Substitutions in a nanobody directed at loops of serine O-acetyltransferase

Loops present a binder with a mixed chemical problem: exposed backbone groups, nonpolar side chains and charges lie close together, and each pays a different price for leaving water. The site considered here was such a surface on a bacterial serine O-acetyltransferase. All structures and outcomes were computed, and none rests on a binding measurement.

Target sequence: MTSIDVPTRTVIGPRLVVRHGFGLVVHADAVIGADVVLRQGVTVGALVGSHGAPRIGDRTEVGSGSQLIGAITIGEDVKIGAGAVVVRDIPAGRTAVGNPARLLGDAA

Starting nanobody sequence: QVQLVESGGGLVQAGGSLRLSCAASGFTDNDYAMYWYRQAPGKEREWVAAIGSDGVPKEYADSVKGRFTISRDNAKNTVYLQMNSLKPEDTAVYYCYVRYSRDYWGQGTQVTVSA

Predicted structure:
């Protein structure tokens, strides 16, 4: 499928849900946990010239058009707002929004 | 033809160990993750462990962490599951799985752990 790009070597936990999966791109070295939801236009990628790709914890939901970039860890039970650009680790249970993404409740 | 063939299952007492093997053939490369699943009688098939194409990362279901170890030997196109400290609840048919051009499943190997 040309609109969904999840490489065969990407380690994916069970029950991955791809909602409206058009435009999804996932780096081969990414690790996706169990019960993750990825929406359309999500990029899970490495930084150019850098080593490593994102790890996404169990039950995390990633909003449409979000970019998760670099050797970062997204915890379990995280919510990533639509269009967010996540370039830092996100602790478990938190919600991150914006570009660059910040945790809800934190100062900009 | 792509084939996945599991072996190494058997009957073992609780606390014992078994090593499962899954030999892959018919793939044109080894650029794919490999997975172990299991299905106990009357239950849905559940994920157990996964291993990346070059032996990393290794991921485990919570129920088996610290007791099971996944490994692979790409020269033999084989993935292994070392199962230690076995419990009766580990009793199941164990399946090898690969997501490639389509979903490929092995025939399964029975593991029975007696109290």
């Amino acid at each position: 499928m040309t609109s969904i790009d999840v490489p065969t070597r990407t380690v994916i936990g069970p029950r991955l849900v791809v909602r409206h999966g058009f435009g999804l791109v996932v780096h081969a070295d990414a690790v996706i946990g169990a019960d993750v939801v990825l929406r359309q236009g999500v990029t899970v990628g490495a930084l150019v010239g850098s080593h490593g790709a994102p790890r996404i914890g169990d039950r995390t939901e990633v909003g449409s058009g979000s970019q998760l970039i670099g050797a970062i860890t997204i915890g379990e039970d995280v919510k990533i707002g639509a269009g967010a650009v996540v370039v830092r680790d996100i602790p478990a249970g938190r919600t991150a929004v914006g570009n660059p993404a910040r945790l809800l409740g934190d100062a900009a | 033809q792509v084939q996945l063939v599991e072996s190494g299952g058997g009957l073992v007492q609780a606390g014992g160990s078994l090593r499962l093997s899954c030999a892959a053939s018919g793939f044109t490369d080894n650029d794919y993750a490999m997975y172990w699943y299991r299905q106990a009688p009357g239950k849905e098939r559940e994920w157990v462990a996964a291993i990346g194409s070059d032996g990393v990362p290794k991921e485990y279901a919570d129920s088996v962490k610290g007791r099971f170890t996944i490994s692979r030997d790409n020269a033999k196109n084989t993935v292994y599951l070392q199962m230690n400290s076995l419990k009766p609840e580990d009793t199941a048919v164990y399946y090898c799985y690969v997501r490639y051009s389509r979903d490929y499943w092995g025939q399964g190997t029975q593991v029975t752990v007696s109290a």

Residues are numbered sequentially along each chain, without an antibody numbering scheme, and belong to the nanobody unless marked as the target's. In the starting model, CDR1 and CDR3 met target residues V6 to I12, framework W47 rested on target P14, and CDR2 reached target R9, V11, V31 and R55. Each trial was built on and compared with the reference, the best design up to that point.

Trial 1 combined Y32N in CDR1 with E59Y in CDR2. Y32 had packed against target T8, and E59 had formed a salt bridge with target R55. The variant ranked lower. Its binding mode could not be modelled reliably, so the loss of ring packing and the change at position 59 could not be told apart.

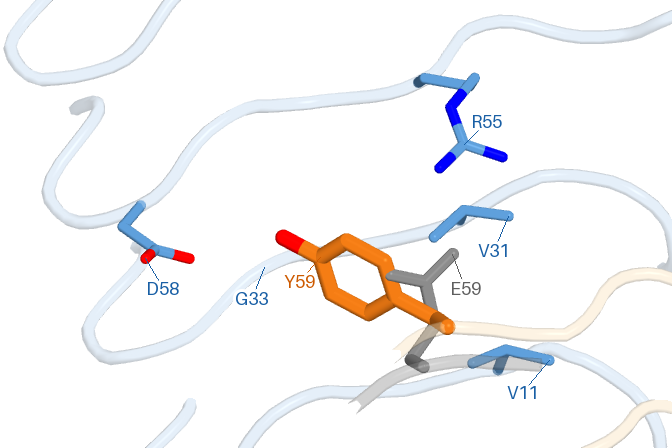
E59Y near target V11, V31, R55 and D58, with the old side chain gray, the new one orange and target residues blue. Only one of the repeated predictions is pictured each time, with dashes for its possible hydrogen bonds; the text goes by what most predictions agree on, which may be fewer bonds.

Trial 2 introduced Y32N, Y35L and G52T. Y32 lay on target T8, Y35 in CDR1 hydrogen-bonded to the backbone of target T10 and I12, and G52 in CDR2 grazed target V11. Predicted affinity decreased sharply, and no dependable pose emerged. Leucine lacks tyrosine's hydrogen-bonding hydroxyl, which may have contributed.

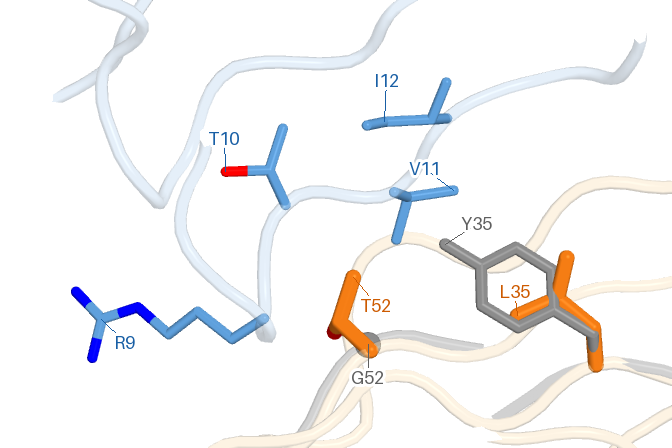
Y35L and G52T, overlaid on the reference pose, near target R9 to I12.

Trial 3 altered two tyrosines that packed on target T8, through Y32D and, in CDR3, Y100F. This design ranked far lower, with an uncertain placement. Phenylalanine keeps the ring, so exchanging the other ring for a small charged group seemed the likelier cause, although neither change was tested alone.

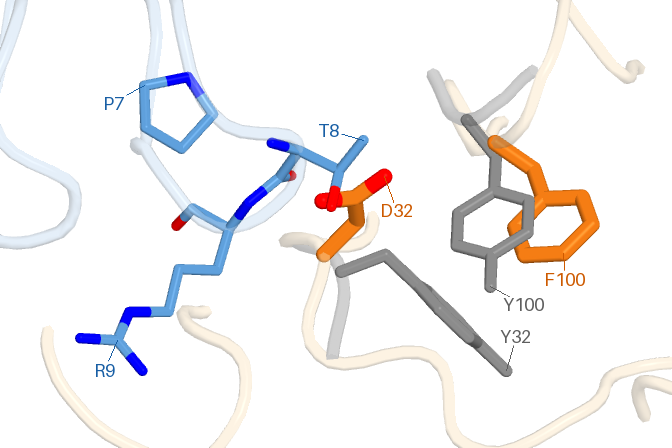
Y32D and Y100F, overlaid on the reference pose, near target P7, T8 and R9.

Trial 4 paired D31E in CDR1 with I51G in CDR2. D31 had made a backbone hydrogen bond to target T8 and both packed against and salt-bridged target R9; I51 had only brushed target V11. Predicted affinity increased, and both substitutions entered the reference. E31 and G51 made the same contacts as their predecessors, leaving the gain unexplained. A longer acid might meet the arginine more comfortably, or glycine might relax CDR2.

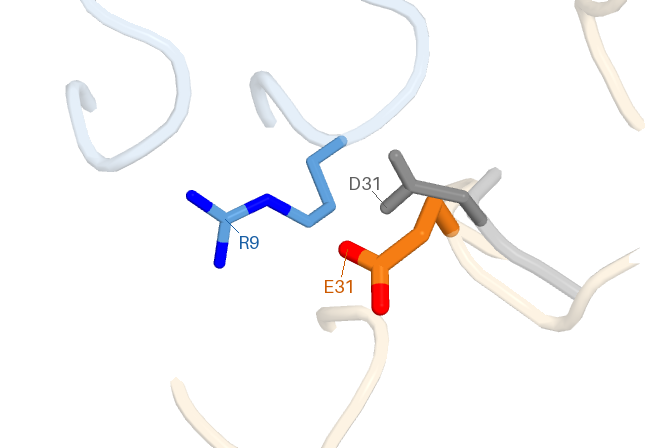
D31E beside target R9.

In trial 5, P57L replaced a CDR2 proline that lay against target V11 and V31, and Y97H replaced a CDR3 tyrosine in marginal contact with target M1. A large decrease in predicted affinity followed, without a trustworthy pose. Leucine may have crowded the valines, or histidine may have disturbed the base of CDR3.

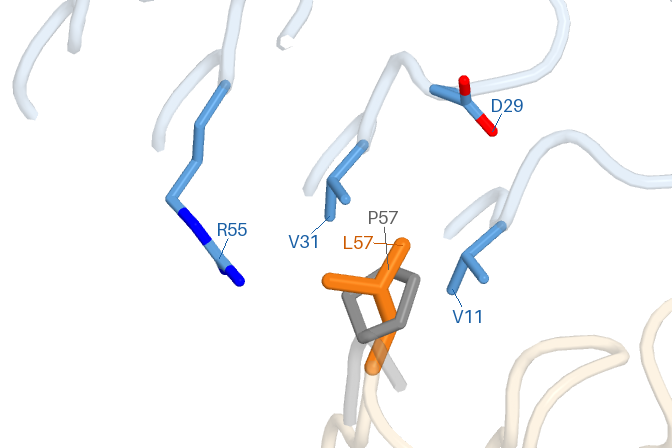
P57L near target V11, D29, V31 and R55.

Trial 6 made the substitutions Y35W and K58R. Y35 bonded to the backbone of target T10 and I12, while K58 in CDR2 scarcely reached target R55. The pair ranked much lower, and the complex was poorly defined. Tryptophan is larger than tyrosine and places its hydrogen-bond donor differently, so it plausibly fitted badly, though K58R could not be excluded.

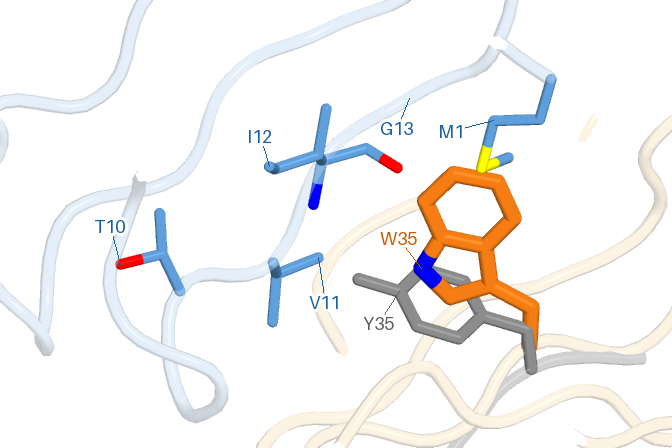
Y35W, overlaid on the reference pose, near target M1 and T10 to G13.

Trial 7 comprised A33M, G52I and P57A. In this reference, A33 of CDR1 made a main-chain hydrogen bond with the backbone of target T8 and packed on target V11. G52 skimmed that valine, and P57 contacted both it and target V31. Predicted affinity decreased greatly, and the nanobody could not be placed with confidence. Enlarging two small residues near target V11 may have held the backbones apart.

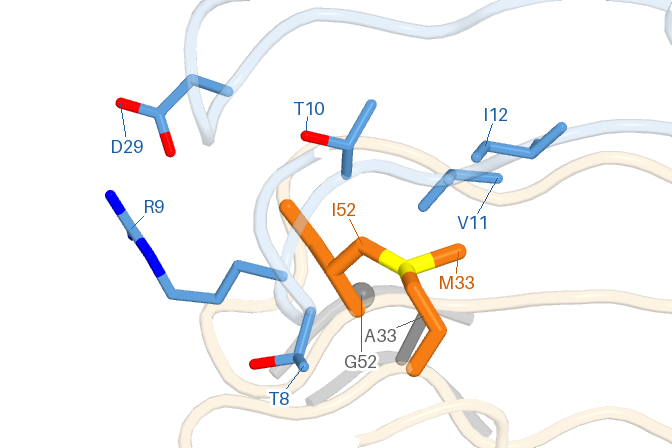
A33M and G52I, overlaid on the reference pose, near target T8 to I12 and D29.

Trial 8 brought together Y32K, A50G and Y100I. Both tyrosines packed on target T8, and A50 in CDR2 lightly touched target V11. The result ranked far below the reference and gave no reliable pose. Removing both rings probably left the threonine poorly enclosed, with an unknown contribution from A50G.

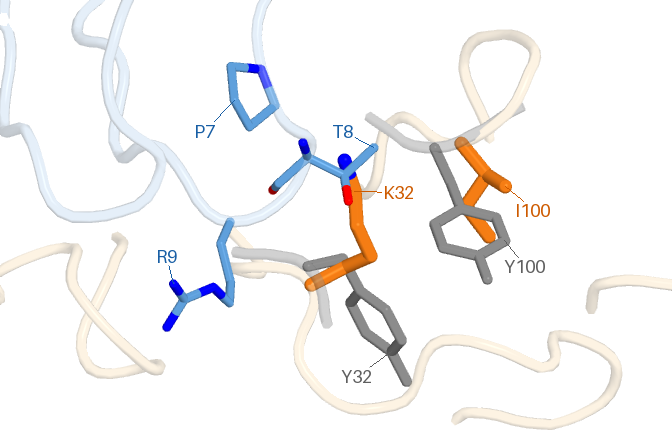
Y32K and Y100I, overlaid on the reference pose, near target P7, T8 and R9.

Trial 9 tested E59K alone, reversing the charge of a residue that salt-bridged target R55 and packed on target V31. The variant ranked higher and became the reference. K59 lost the salt bridge but packed on both target V11 and V31. Exposed ion pairs often contribute little because water competes for them, and lysine's hydrocarbon stem apparently offered more by covering the valines.

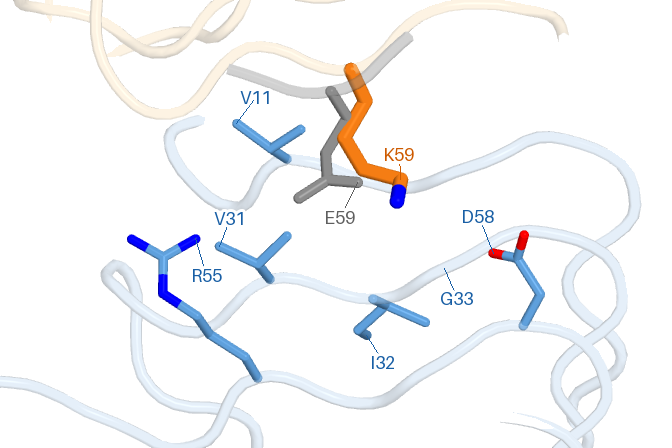
E59K near target V11, V31, R55 and D58.

Trial 10, Y32F, removed only the hydroxyl from a ring that rested on target T8. Predicted affinity was essentially unchanged, and the reference was retained. F32 packed on the same threonine, suggesting that the ring supplied the contact and the hydroxyl was dispensable.

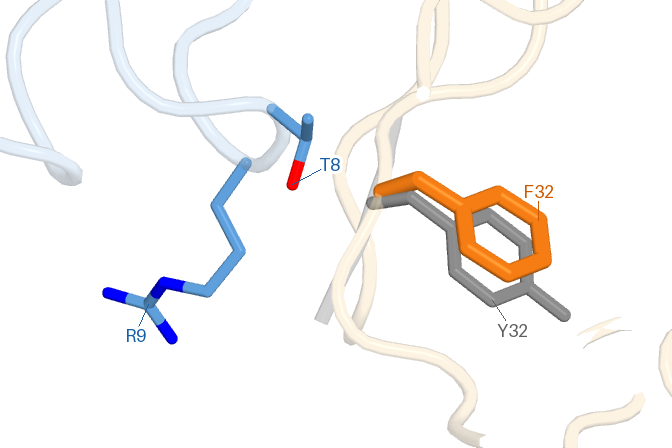
Y32F beside target T8 and R9.

Trial 11 joined E31T to R99F. E31 held the salt bridge to target R9, and R99 in CDR3 hydrogen-bonded to the backbone of target V6 and P7. The design ranked much lower, with no credible binding mode. Threonine cannot form the ion pair, and a phenyl ring cannot donate to backbone carbonyls, so either loss could have mattered.

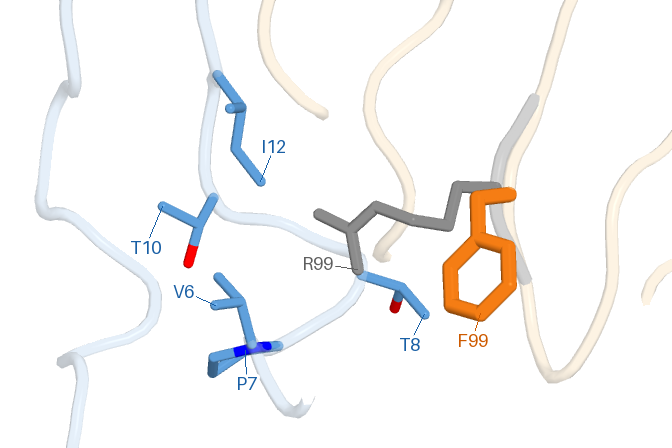
R99F, overlaid on the reference pose, near target V6, P7, T8, T10 and I12.

In trial 12, A33I, Y35H and R99E changed three residues that bonded to the target backbone: A33 at target T8, Y35 at target T10 and I12, and R99 at target V6 and P7. Predicted affinity decreased steeply, and the pose was unresolved. Isoleucine adds bulk, histidine has less reach than tyrosine, and glutamate would face carbonyl oxygens with a negative charge; any of these might have sufficed.

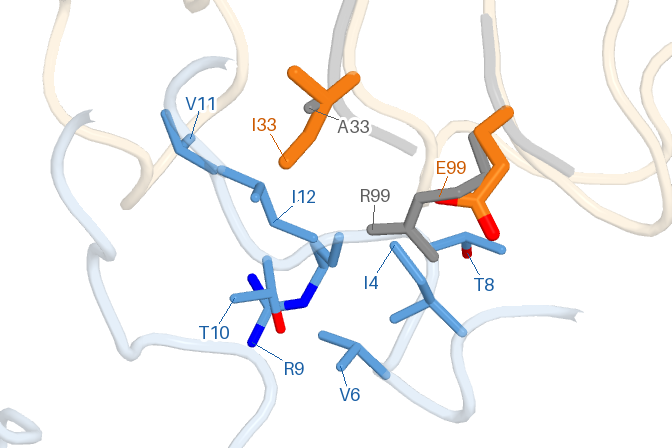
R99E and A33I, overlaid on the reference pose, near target I4, V6 and T8 to I12.

Trial 13 made the single substitution R99Y at the arginine bonded to target V6 and P7. It ranked far lower and lacked a well-defined pose. This isolated position 99 as sensitive, presumably because a rigid ring with one hydroxyl could not reproduce the fit of a flexible side chain with several donors.

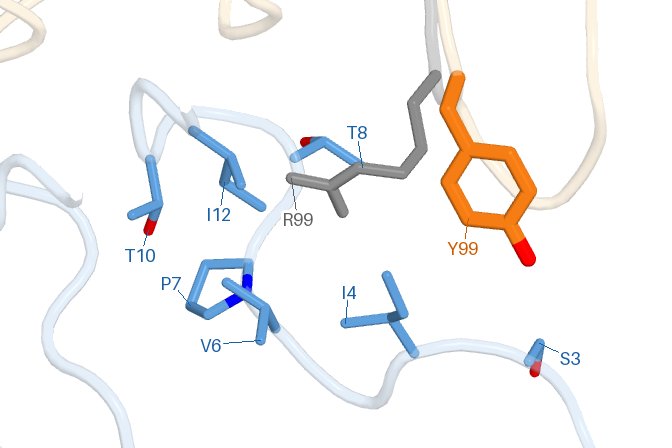
R99Y, overlaid on the reference pose, near target S3, I4, V6, P7, T8, T10 and I12.

Trial 14 combined Y32F, P57G and K59L. Y32 lay against target T8, while P57 and K59 both packed on target V11 and V31. Predicted affinity increased greatly, and all three were carried forward. F32 kept its contact, G57 only grazed the valines, and L59 packed on both. Leucine may have covered this nonpolar patch without the cost of a charge, and glycine may have let the loop adjust. Y32F had been neutral alone, pointing to the CDR2 pair without separating them. The gain came despite new like-charge approaches, of D54 to target D29 and of framework D62 to target D58.

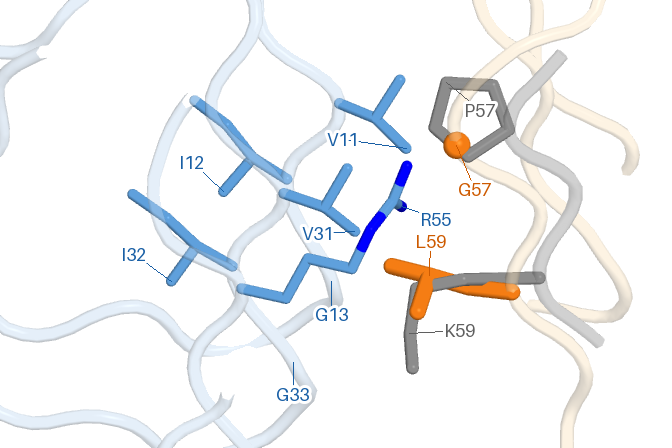
K59L and P57G near target V11 to G13, V31 to G33 and R55.

Trial 15 introduced S53I and L59S, both in CDR2. S53 had made slight contact with target R9, and L59 had covered target V11 and V31. The variant ranked far lower. I53 packed on target R9, R99 gained a bond to the backbone of target T10, and D54 no longer lay close to target D29, but S59 merely brushed target V11. Uncovering the valines probably outweighed those apparent gains, although S53I might also have done harm.

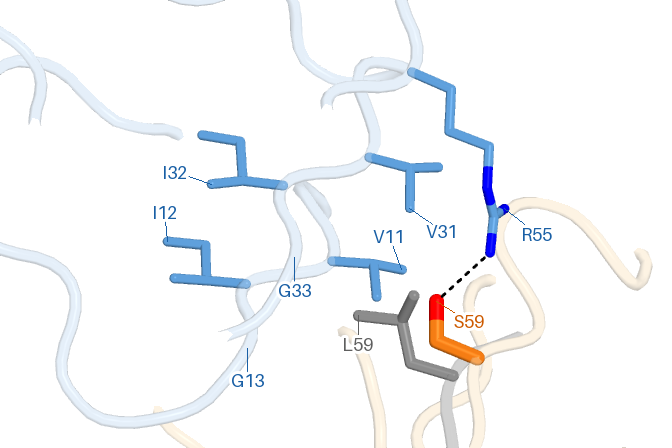
L59S near target V11 to G13, V31 to G33 and R55.

Trial 16 applied F32L and L59V to the residues packed on target T8 and on the two target valines, respectively. The decrease in predicted affinity was large. L32 still packed on target T8, but V59 made only glancing contacts with target V11, V31, I32, G33 and D58. E31 lost its backbone bond to target T8 and Y100 its packing there, while framework K65 gained a salt bridge to target D58 and R99 a bond to target T10. The smaller side chains seemingly let the nanobody shift into a poorer fit.

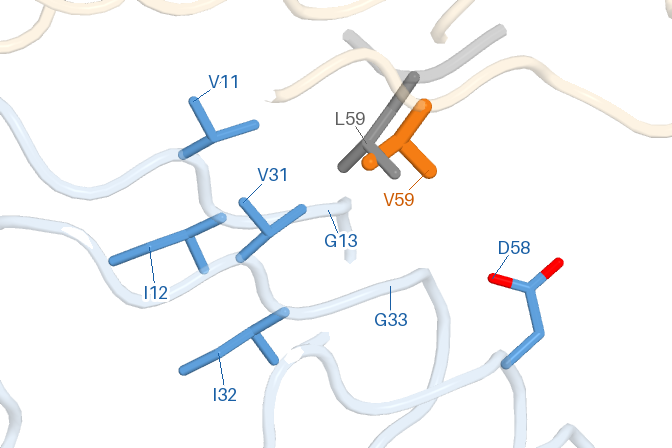
L59V near target V11 to G13, V31 to G33 and D58.

Trial 17 tested R99P, again at the residue bonded to the backbone of target V6 and P7. This design ranked lower. P99 lost those bonds and made only faint contact with target T8, and a new salt bridge between K65 and target D58 evidently did not compensate. The pose survived, unlike with R99Y, perhaps because proline is compact or because this reference was better anchored elsewhere.

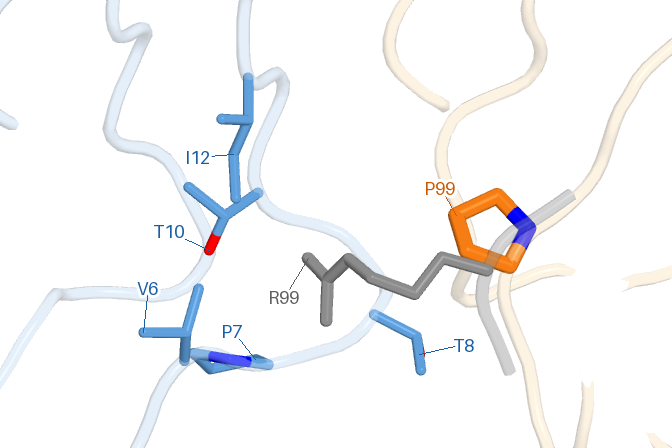
R99P near target V6, P7, T8, T10 and I12.

Trial 18 consisted of E31D, Y35R and S53Y. E31 was paired with target R9, S53 lay at the edge of that arginine, and Y35 bonded to the backbone of target T10 and I12. Predicted affinity decreased markedly, and no reliable complex was obtained. Aspartate had formed the salt bridge in the starting design, so suspicion fell more on the charge at position 35 or the bulk at 53.

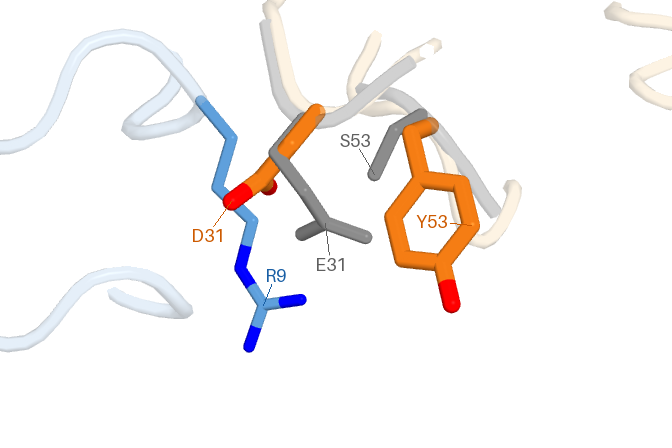
E31D and S53Y beside target R9.

The best design overall came from trial 14. It carried D31E, Y32F, I51G, P57G and E59L, ranked far higher than the start, and had a confidently predicted interface.

Final nanobody sequence: QVQLVESGGGLVQAGGSLRLSCAASGFTDNEFAMYWYRQAPGKEREWVAAGGSDGVGKLYADSVKGRFTISRDNAKNTVYLQMNSLKPEDTAVYYCYVRYSRDYWGQGTQVTVSA

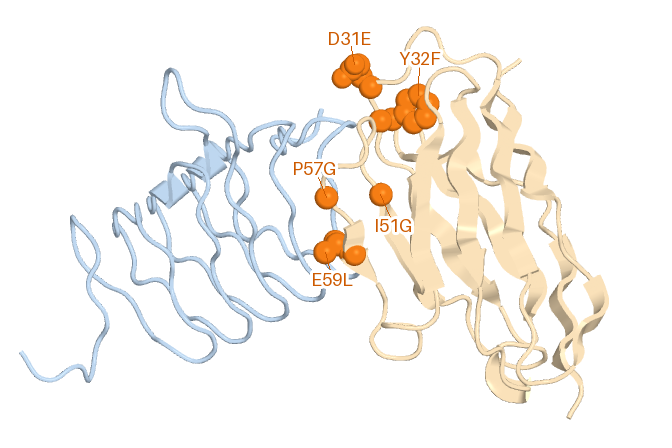
The final complex, with the target pale blue, the nanobody pale orange and side chains differing from the start as orange spheres.

The predictions favored a binder that hydrogen-bonded to the backbone of target V6 to I12 through A33, Y35 and R99 while covering the neighboring nonpolar surface. The preferred arrangement had an acid at position 31 for target R9, aromatic rings at 32 and 100 against target T8, and leucine at 59 over target V11 and V31, where packing appeared more valuable than a salt bridge to target R55. W47 on target P14 was never varied, and glycines at 51 and 57 accompanied gains without being isolated.

The clearest change to avoid was replacement of R99. The predictions also disfavored designs that replaced Y35, removed the ring at 32, enlarged residues 33, 52 or 53, or put serine or valine at 59, although all of that evidence came from combined substitutions.